# Shaping a minibinder against 5-formyltetrahydrofolate cyclo-ligase

How can a small protein cover exposed nonpolar side chains while accommodating the charges around them? The site on 5-formyltetrahydrofolate cyclo-ligase from Atopobacter sp. AH10 poses this problem: methionines, aromatic rings and a glycine-rich loop lie among lysines and arginines.

Target sequence: MMSKKELRQYILEERCKLPEAYFKKANPLITQYLLSLPEYQKSQHLFCFKSMKREFNTDNFMEEANRDGKSLYLPRVISMKEGKMRLLSYQPGDPLEKAKFGALEPLRNQTEILAEAVDFVLLPCVTANTRGERLGYGGGFYDRFLDRSKAISVLVCFDALMFDDIPLDPHDHLADIVISEKGIFRR

The binder has 63 residues and meets the site with two helices and their connecting loop.

Starting design: MEEDEERREQMINHLEYHILRILADNGLLGGVKGSEDMTDEDRAEDMKIAKDLIEELIELKNQ

Predicted starting complex, target first:
Amino acid sequence: MMSKKELRQYILEERCKLPEAYFKKANPLITQYLLSLPEYQKSQHLFCFKSMKREFNTDNFMEEANRDGKSLYLPRVISMKEGKMRLLSYQPGDPLEKAKFGALEPLRNQTEILAEAVDFVLLPCVTANTRGERLGYGGGFYDRFLDRSKAISVLVCFDALMFDDIPLDPHDHLADIVISEKGIFRR
Amino acid sequence: MEEDEERREQMINHLEYHILRILADNGLLGGVKGSEDMTDEDRAEDMKIAKDLIEELIELKNQ
Repeated sequence: MMSKKELRQYILEERCKLPEAYFKKANPLITQYLLSLPEYQKSQHLFCFKSMKREFNTDNFMEEANRDGKSLYLPRVISMKEGKMRLLSYQPGDPLEKAKFGALEPLRNQTEILAEAVDFVLLPCVTANTRGERLGYGGGFYDRFLDRSKAISVLVCFDALMFDDIPLDPHDHLADIVISEKGIFRR
Repeated sequence: MEEDEERREQMINHLEYHILRILADNGLLGGVKGSEDMTDEDRAEDMKIAKDLIEELIELKNQ
């Protein structure tokens, strides 16, 4: 079994091999699956992420969620040492600022929601499988969020980057729903 | 004490991932192609971010 560190590097290298055309085809399919979920349709307070290069592009999903009247929130890291994020309101078109890791974050004066009030969370990952296991970026931020939230967790992962044998720690959370461009996978 | 070490390891892993990601996006990992849509300004900003992350990683490992 690969270590978490080895698997992150392996998948990152595989991601860099995917042509631009792959993302252009896969991104709208995943967005369509997300918008089709009854869990999405019932939710009101959505914790999303602002995608970086070569991740699932969340922009169109967030645009449609905003049009559907959903309240959107993006993370802002407040403590690396404690693994803490604030969940701050966001509407498409709002200004964002670059964090130390290069991700875009909402401005700190935005309205905050508590983790306990979120009802839908979109989880990023380095890799995942259809059983809801995932490998994240190593900081533990989302698992700490999931400790405090009853939100439905939806994990997005490109099918080409899925991996079956994922090393897990005892406290790692499983996602409730997994989506790739190939479909919706439920536990 | 062990919780502090676990958290320190998570911080190290997180820094290492983002450093690696930036290098990959800029075509600086052997055998991989960088992102096709990056400007020279994007690359300069990425290099500044990577430098800052490397410095933080070095500080953390010296504890």

All structures and outcomes here are computed, and none rests on a binding measurement. Each round makes substitutions in the current lead, which is initially the starting design.

## The loop and the second helix

Round 1 makes K33Q and M38E in the loop, where K33 forms a backbone hydrogen bond to target R54 and M38 rests against target K53. The variant is predicted to perform like the current lead, which stays. Q33 loses the hydrogen bond, while E38 adds a salt bridge to target K53, so the changes may offset each other.

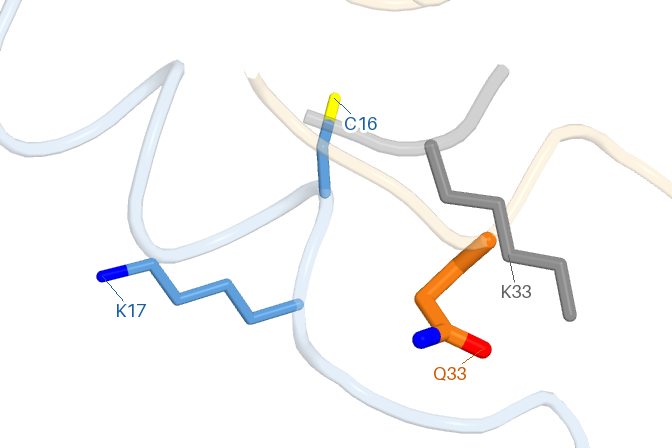
K33Q beside target C16 and K17, with the old side chain gray, the new one orange and target residues blue. The close-ups each come from a single predicted structure, whose polar contacts are dashed; the text follows the consensus of the predictions, so the two can differ.

Round 2 pairs G34W in the loop with E56W in helix 2. G34 hydrogen-bonds through its backbone to target R54, and E56 pairs with target K100. By the model's reckoning, the variant binds about as well as the lead, and it is set aside. W34 finds no steady partner, whereas W56 meets target M80 and F101, perhaps replacing polar interactions with nonpolar burial.

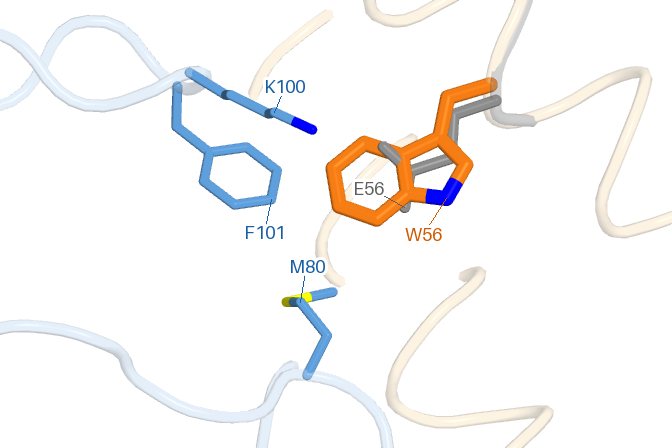
E56W with target M80, K100 and F101.

Round 3 replaces the same glycine through G34R and adds E45D, shortening a helix 2 acid that pairs with target K98. The prediction is no real gain or loss, so neither is retained. R34 only grazes target R54, but D45 preserves the salt bridge, suggesting that either acid can reach.

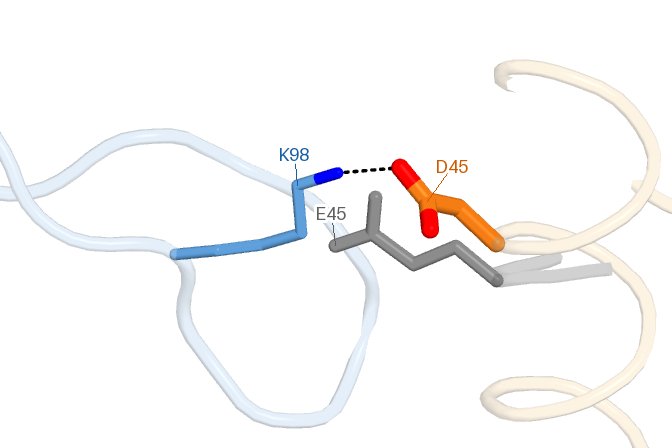
E45D beside target K98.

## The helical faces and the basic rim

Round 4 introduces R7S and A24D in helix 1. R7 hydrogen-bonds to the backbone of target M80, K81 and G139, while A24 touches target L12. This binder is a weaker predicted hit than the lead. D24 gains salt bridges to target R15 and R54, but S7 loses the hydrogen bonds, and binder H14 leaves target G139 and F141. The new ion pairs apparently fail to compensate.

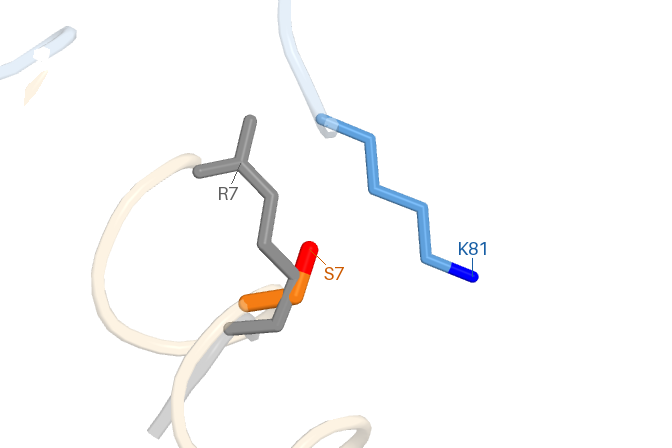
R7S near target K81, with the old binder laid onto the new pose.

Round 5 combines E6Q, at a helix 1 position without a steady partner, and L53P, replacing a helix 2 leucine that lies against target K100 and F101. The variant is predicted to underperform the lead. P53 keeps only target F101, which binder H14 no longer touches. Proline lacks a backbone amide hydrogen and may disturb the helix.

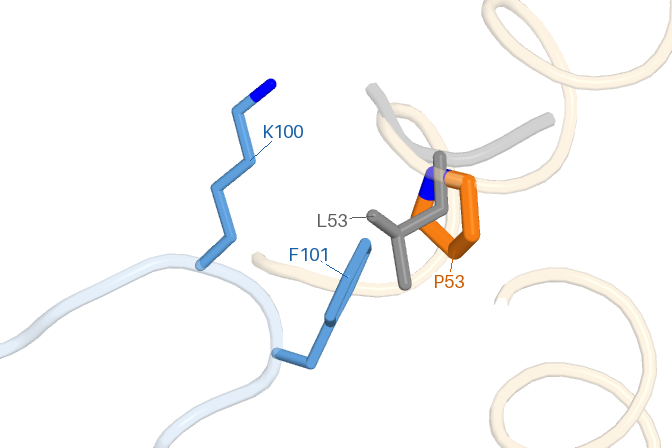
L53P with target K100 and F101.

Round 6 makes S35D and M38L in the loop. S35 brushes target K53 and R54, and M38 lies against that same lysine. The model rates the variant about as good a binder as the lead, which stays. D35 forms a salt bridge with target K53, but L38 makes little contact and binder D25 loses its bridge to target R54, plausibly an even exchange.

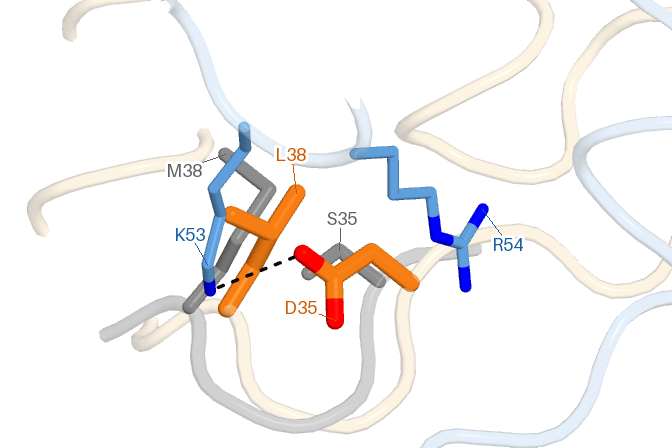
S35D and M38L beside target K53 and R54.

Round 7 places R21Y in helix 1 and L53F in helix 2. R21 contacts target L12 and M52 and hydrogen-bonds to the backbone of target F101, a residue L53 also touches. Predicted binding is far worse, and the pair is dropped. Y21 bonds to the backbone of target K53 instead. F53 still meets target F101, but binder H14 and L15 lose it, suggesting that the new rings unsettle helix 1.

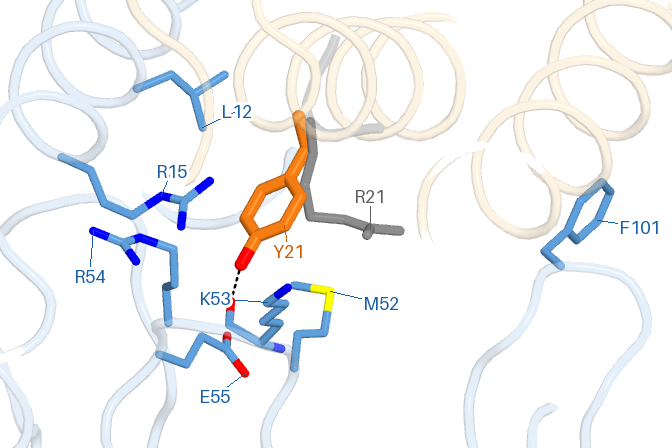
R21Y among target L12, R15, M52, K53 and F101.

Round 8 makes M11I and D25Y in helix 1, where M11 rests on target M80 and K81 and D25 pairs with target R54. The result is a far weaker predicted hit than the lead. No reliable binding pose emerges, so contacts cannot explain the decline. Branching near the backbone at position 11 and lost charge at position 25 are both possible causes.

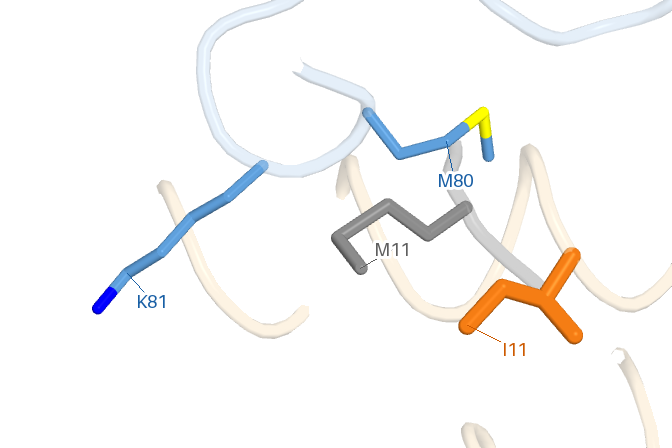
M11I near target M80 and K81, with the variant laid onto the earlier design's pose.

## The middle of the first helix

Round 9 combines H14F with the loop substitution S35I. H14 sits among target M80, F101, G139 and F141, while S35 skims target K53 and R54. The variant is predicted to outperform the current lead and replaces it, carrying both substitutions forward. F14 keeps the histidine's partners, and I35 settles against both basic residues. Phenylalanine plausibly suits the largely nonpolar pocket, and isoleucine may cover the aliphatic stems of lysine and arginine, but their contributions cannot be separated.

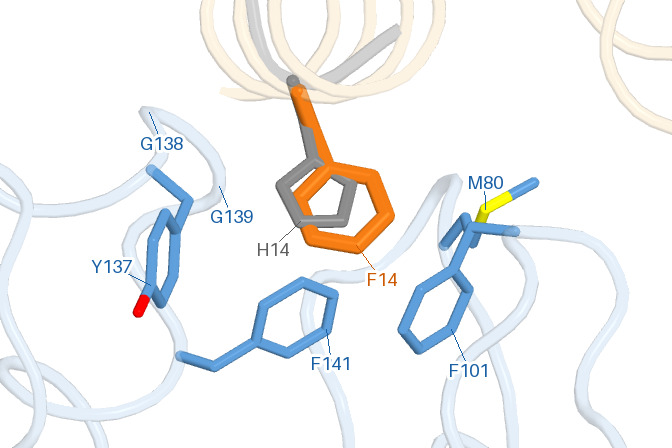
H14F among target M80, F101, Y137, G139 and F141.

Round 10 tests Y17W and G34D. Y17 lies against target R8, V126 and Y137, and G34 now only brushes target R54. By the model's reckoning, binding roughly matches the lead's, and neither is kept. W17 additionally reaches target L12 and R15, while D34 remains peripheral. A broader contact surface evidently need not improve a design.

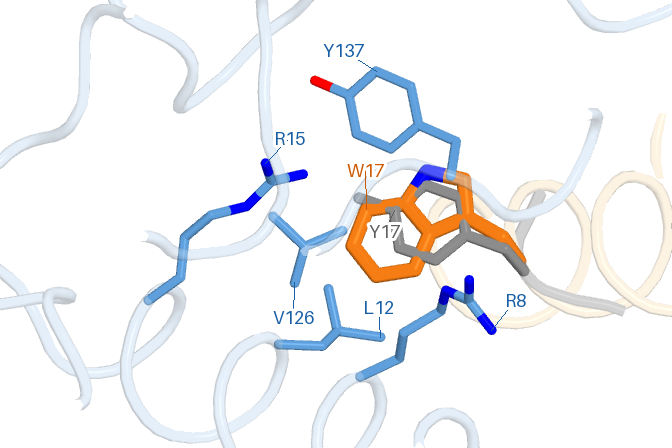
Y17W with target R8, L12, R15, V126 and Y137.

Round 11 makes N13V and E16R, where N13 touches target G138 and E16 forms a salt bridge with target K5. The variant is dropped, with far worse predicted binding. The model cannot place it with confidence. Arginine may be repelled by the target lysine, and valine is a poor helix former, but both explanations are conjecture.

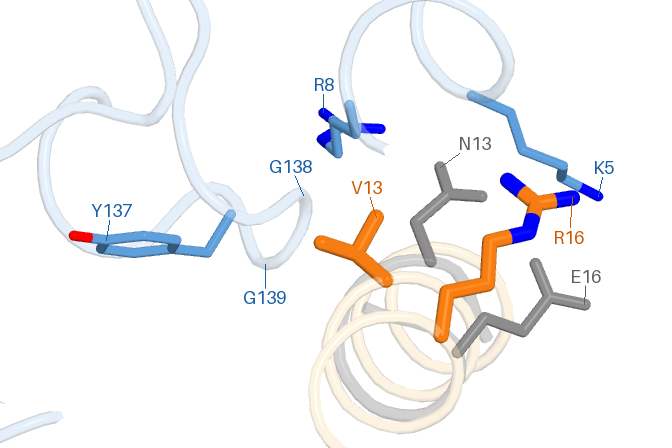
N13V and E16R near target K5, R8 and G138, with the variant laid onto the earlier design's pose.

Round 12 pairs Y17W, again beside target R8, V126 and Y137, with H18V, replacing a histidine that touches target F101. This is a comparable predicted hit, so the lead stays. W17 adds target L12, and V18 retains target F101. Binder Q10 gains a hydrogen bond to target R144 while binder R21 loses its bond to the target backbone, changes that may balance.

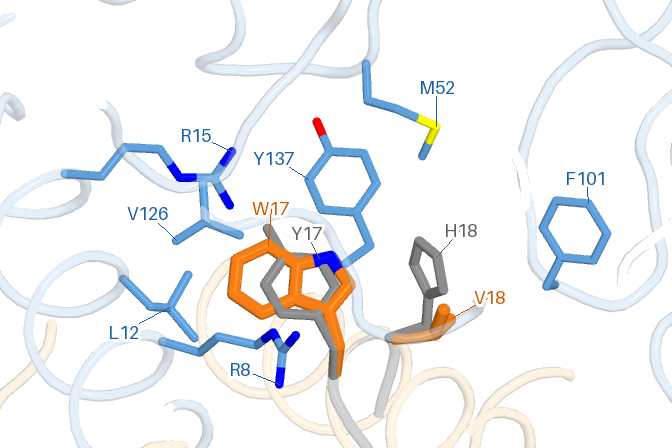
Y17W and H18V among target R8, L12, F101, V126 and Y137.

Round 13 introduces Q10F and E16D, altering residues that meet target G139 and K5, respectively. The binder is predicted to underperform the lead by a wide margin. Its pose shifts: F10 contacts target M80, F101 and F141 as well as the glycine loop, binder F14 loses target M80, and D16 has no steady partner. The two phenylalanines may compete for one pocket, and aspartate may be too short for the salt bridge.

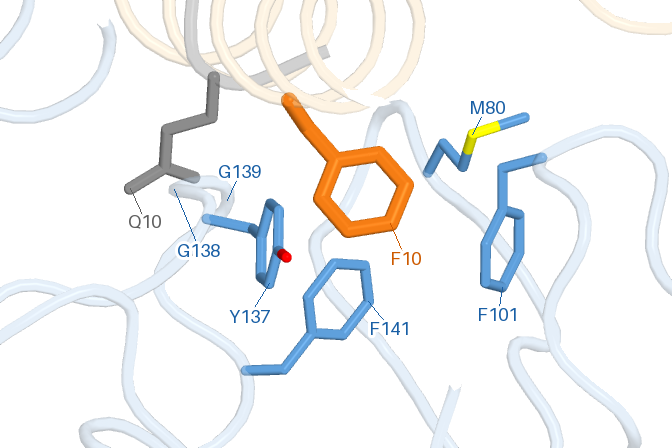
Q10F among target M80, F101, G138, G139 and F141, with the old binder laid onto the new pose.

Round 14 combines Y17F and R21G. Y17 occupies its usual patch, while R21 touches target M52 and bonds to the backbone of target F101. The model rates the variant a weaker binder than the lead. F17 keeps the tyrosine's partners, but G21 loses both of the arginine's interactions. That loss, together with glycine's flexibility within a helix, is a plausible cause.

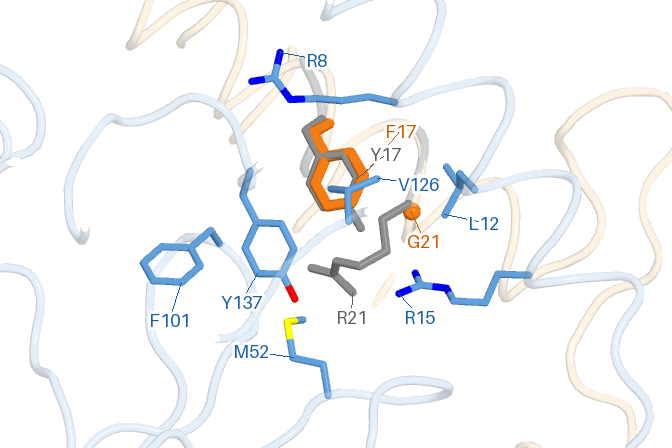
Y17F and R21G with target R8, L12, M52, F101, V126 and Y137.

Round 15 repeats Y17F alongside G34A, at the loop position that skims target R54. The prediction shows no appreciable gain or loss, and the lead stays. F17 again contacts target R8, V126 and Y137, and A34 remains marginal. The tyrosine hydroxyl thus appears dispensable, which points toward R21G as the likelier liability in the previous round.

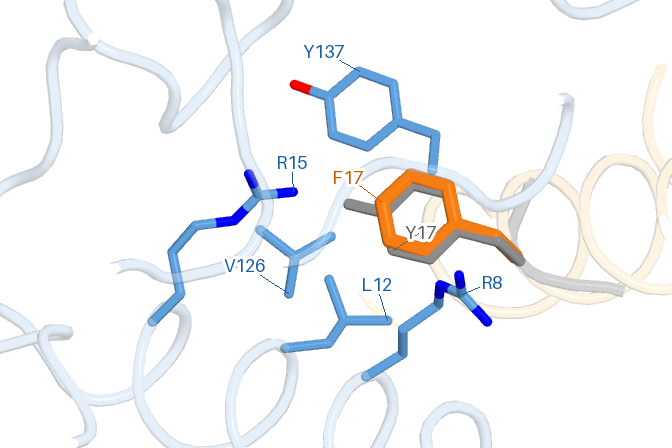
Y17F beside target R8, V126 and Y137.

## The flanks of the aromatic pocket

Round 16 makes V32I in the loop and L53Y in helix 2. V32 touches target E13 and C16, and L53 touches target K100 and F101. The binder is a weaker predicted hit than the lead. I32 keeps its partners and Y53 retains target F101, but binder F14 and H18 both lose that ring. Since proline, phenylalanine and tyrosine at position 53 all accompany such losses, leucine's shape may help organize this region.

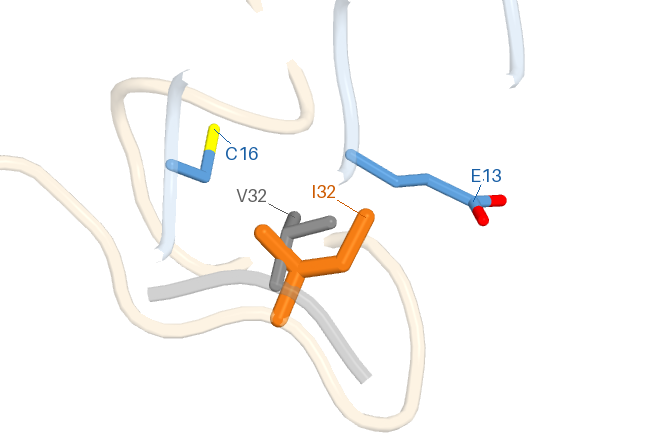
V32I beside target E13 and C16.

Round 17 pairs M11I with I49E in helix 2. M11 contacts target M80 and K81, and I49 contacts target F101. The variant is predicted to underperform the lead. I11 loses target K81, while E49 gains target K100 and a hydrogen bond to the backbone of target F101. Binder Q10 and N13 also leave the target's glycine loop, so poorer seating of helix 1 may outweigh the gains.

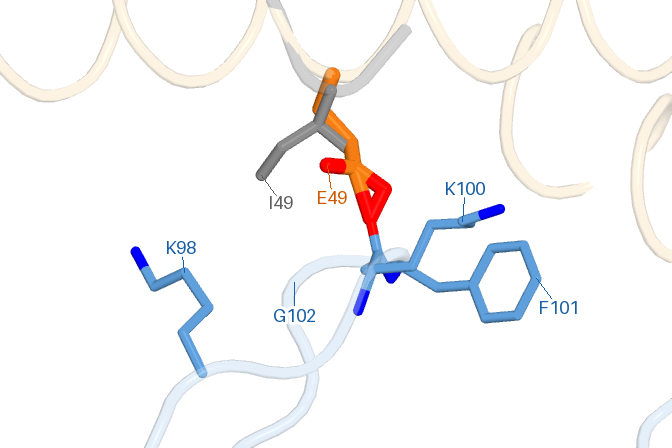
I49E with target K98, K100, F101 and G102.

Round 18 makes M11H and L20D in helix 1. M11 rests on target M80 and K81, while L20 in this lead only grazes target Q9 and L12. By the model's reckoning, the variant is a stronger binder, and it becomes the current lead. H11 keeps both partners and D20 remains peripheral, so the contacts do not explain the gain. An acid may suit the generally basic surroundings, but neither substitution can be credited alone.

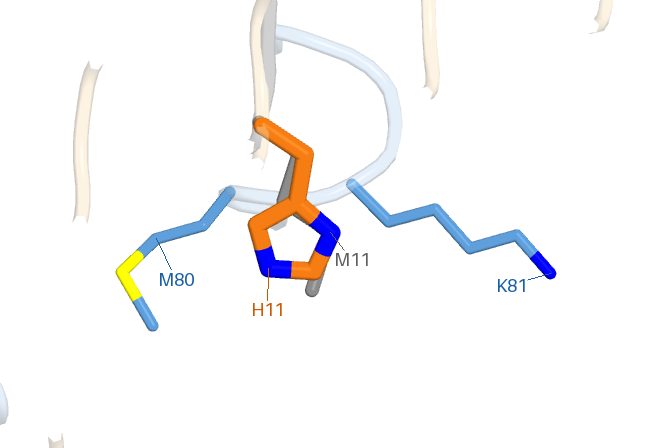
M11H beside target M80 and K81.

## The whole interface

The best design overall carries M11H, H14F, L20D and S35I. It is predicted to bind better than the starting design, with a confidently modelled interface.

Final design: MEEDEERREQHINFLEYHIDRILADNGLLGGVKGIEDMTDEDRAEDMKIAKDLIEELIELKNQ

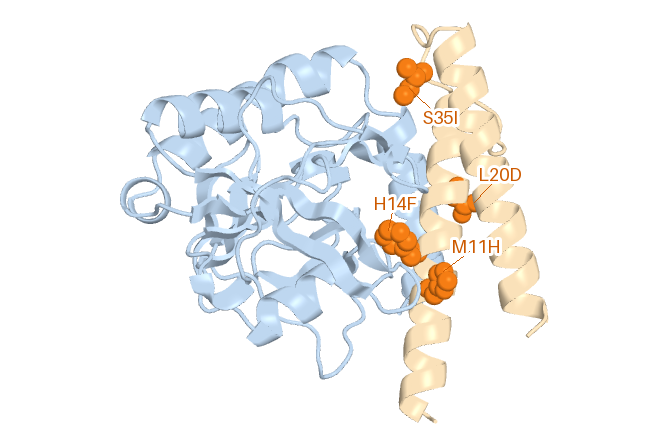
The final complex, with the target pale blue, the binder pale orange and side chains that differ from the start as orange spheres.

The predictions favor a first helix that presents two aromatic rings: F14 in the pocket around target M80, F101 and F141, and tyrosine, phenylalanine or tryptophan at position 17 against target R8, V126 and Y137. Binder H18, I49 and L53 enclose target F101, while R21 bonds to its backbone. Position 11 appears to suit histidine or methionine, both of which reach target M80 and K81.

Around this core, the favored design pairs binder E16, D25, E45 and E56 with target K5, R54, K98 and K100, respectively, although some of these bridges can be traded for other contacts. It also has an acid at position 20 and a nonpolar side chain at position 35, while loop positions 34 and 38 tolerate variety.

Because the substitutions come in pairs, the warnings are provisional. The predictions disfavor designs with another ring at position 10, isoleucine at 11, proline or an aromatic residue at 53, or replacements for R7, E16, R21 or D25. Above all, they favor preserving the way helix 1 sits against the target's aromatic pocket and glycine loop.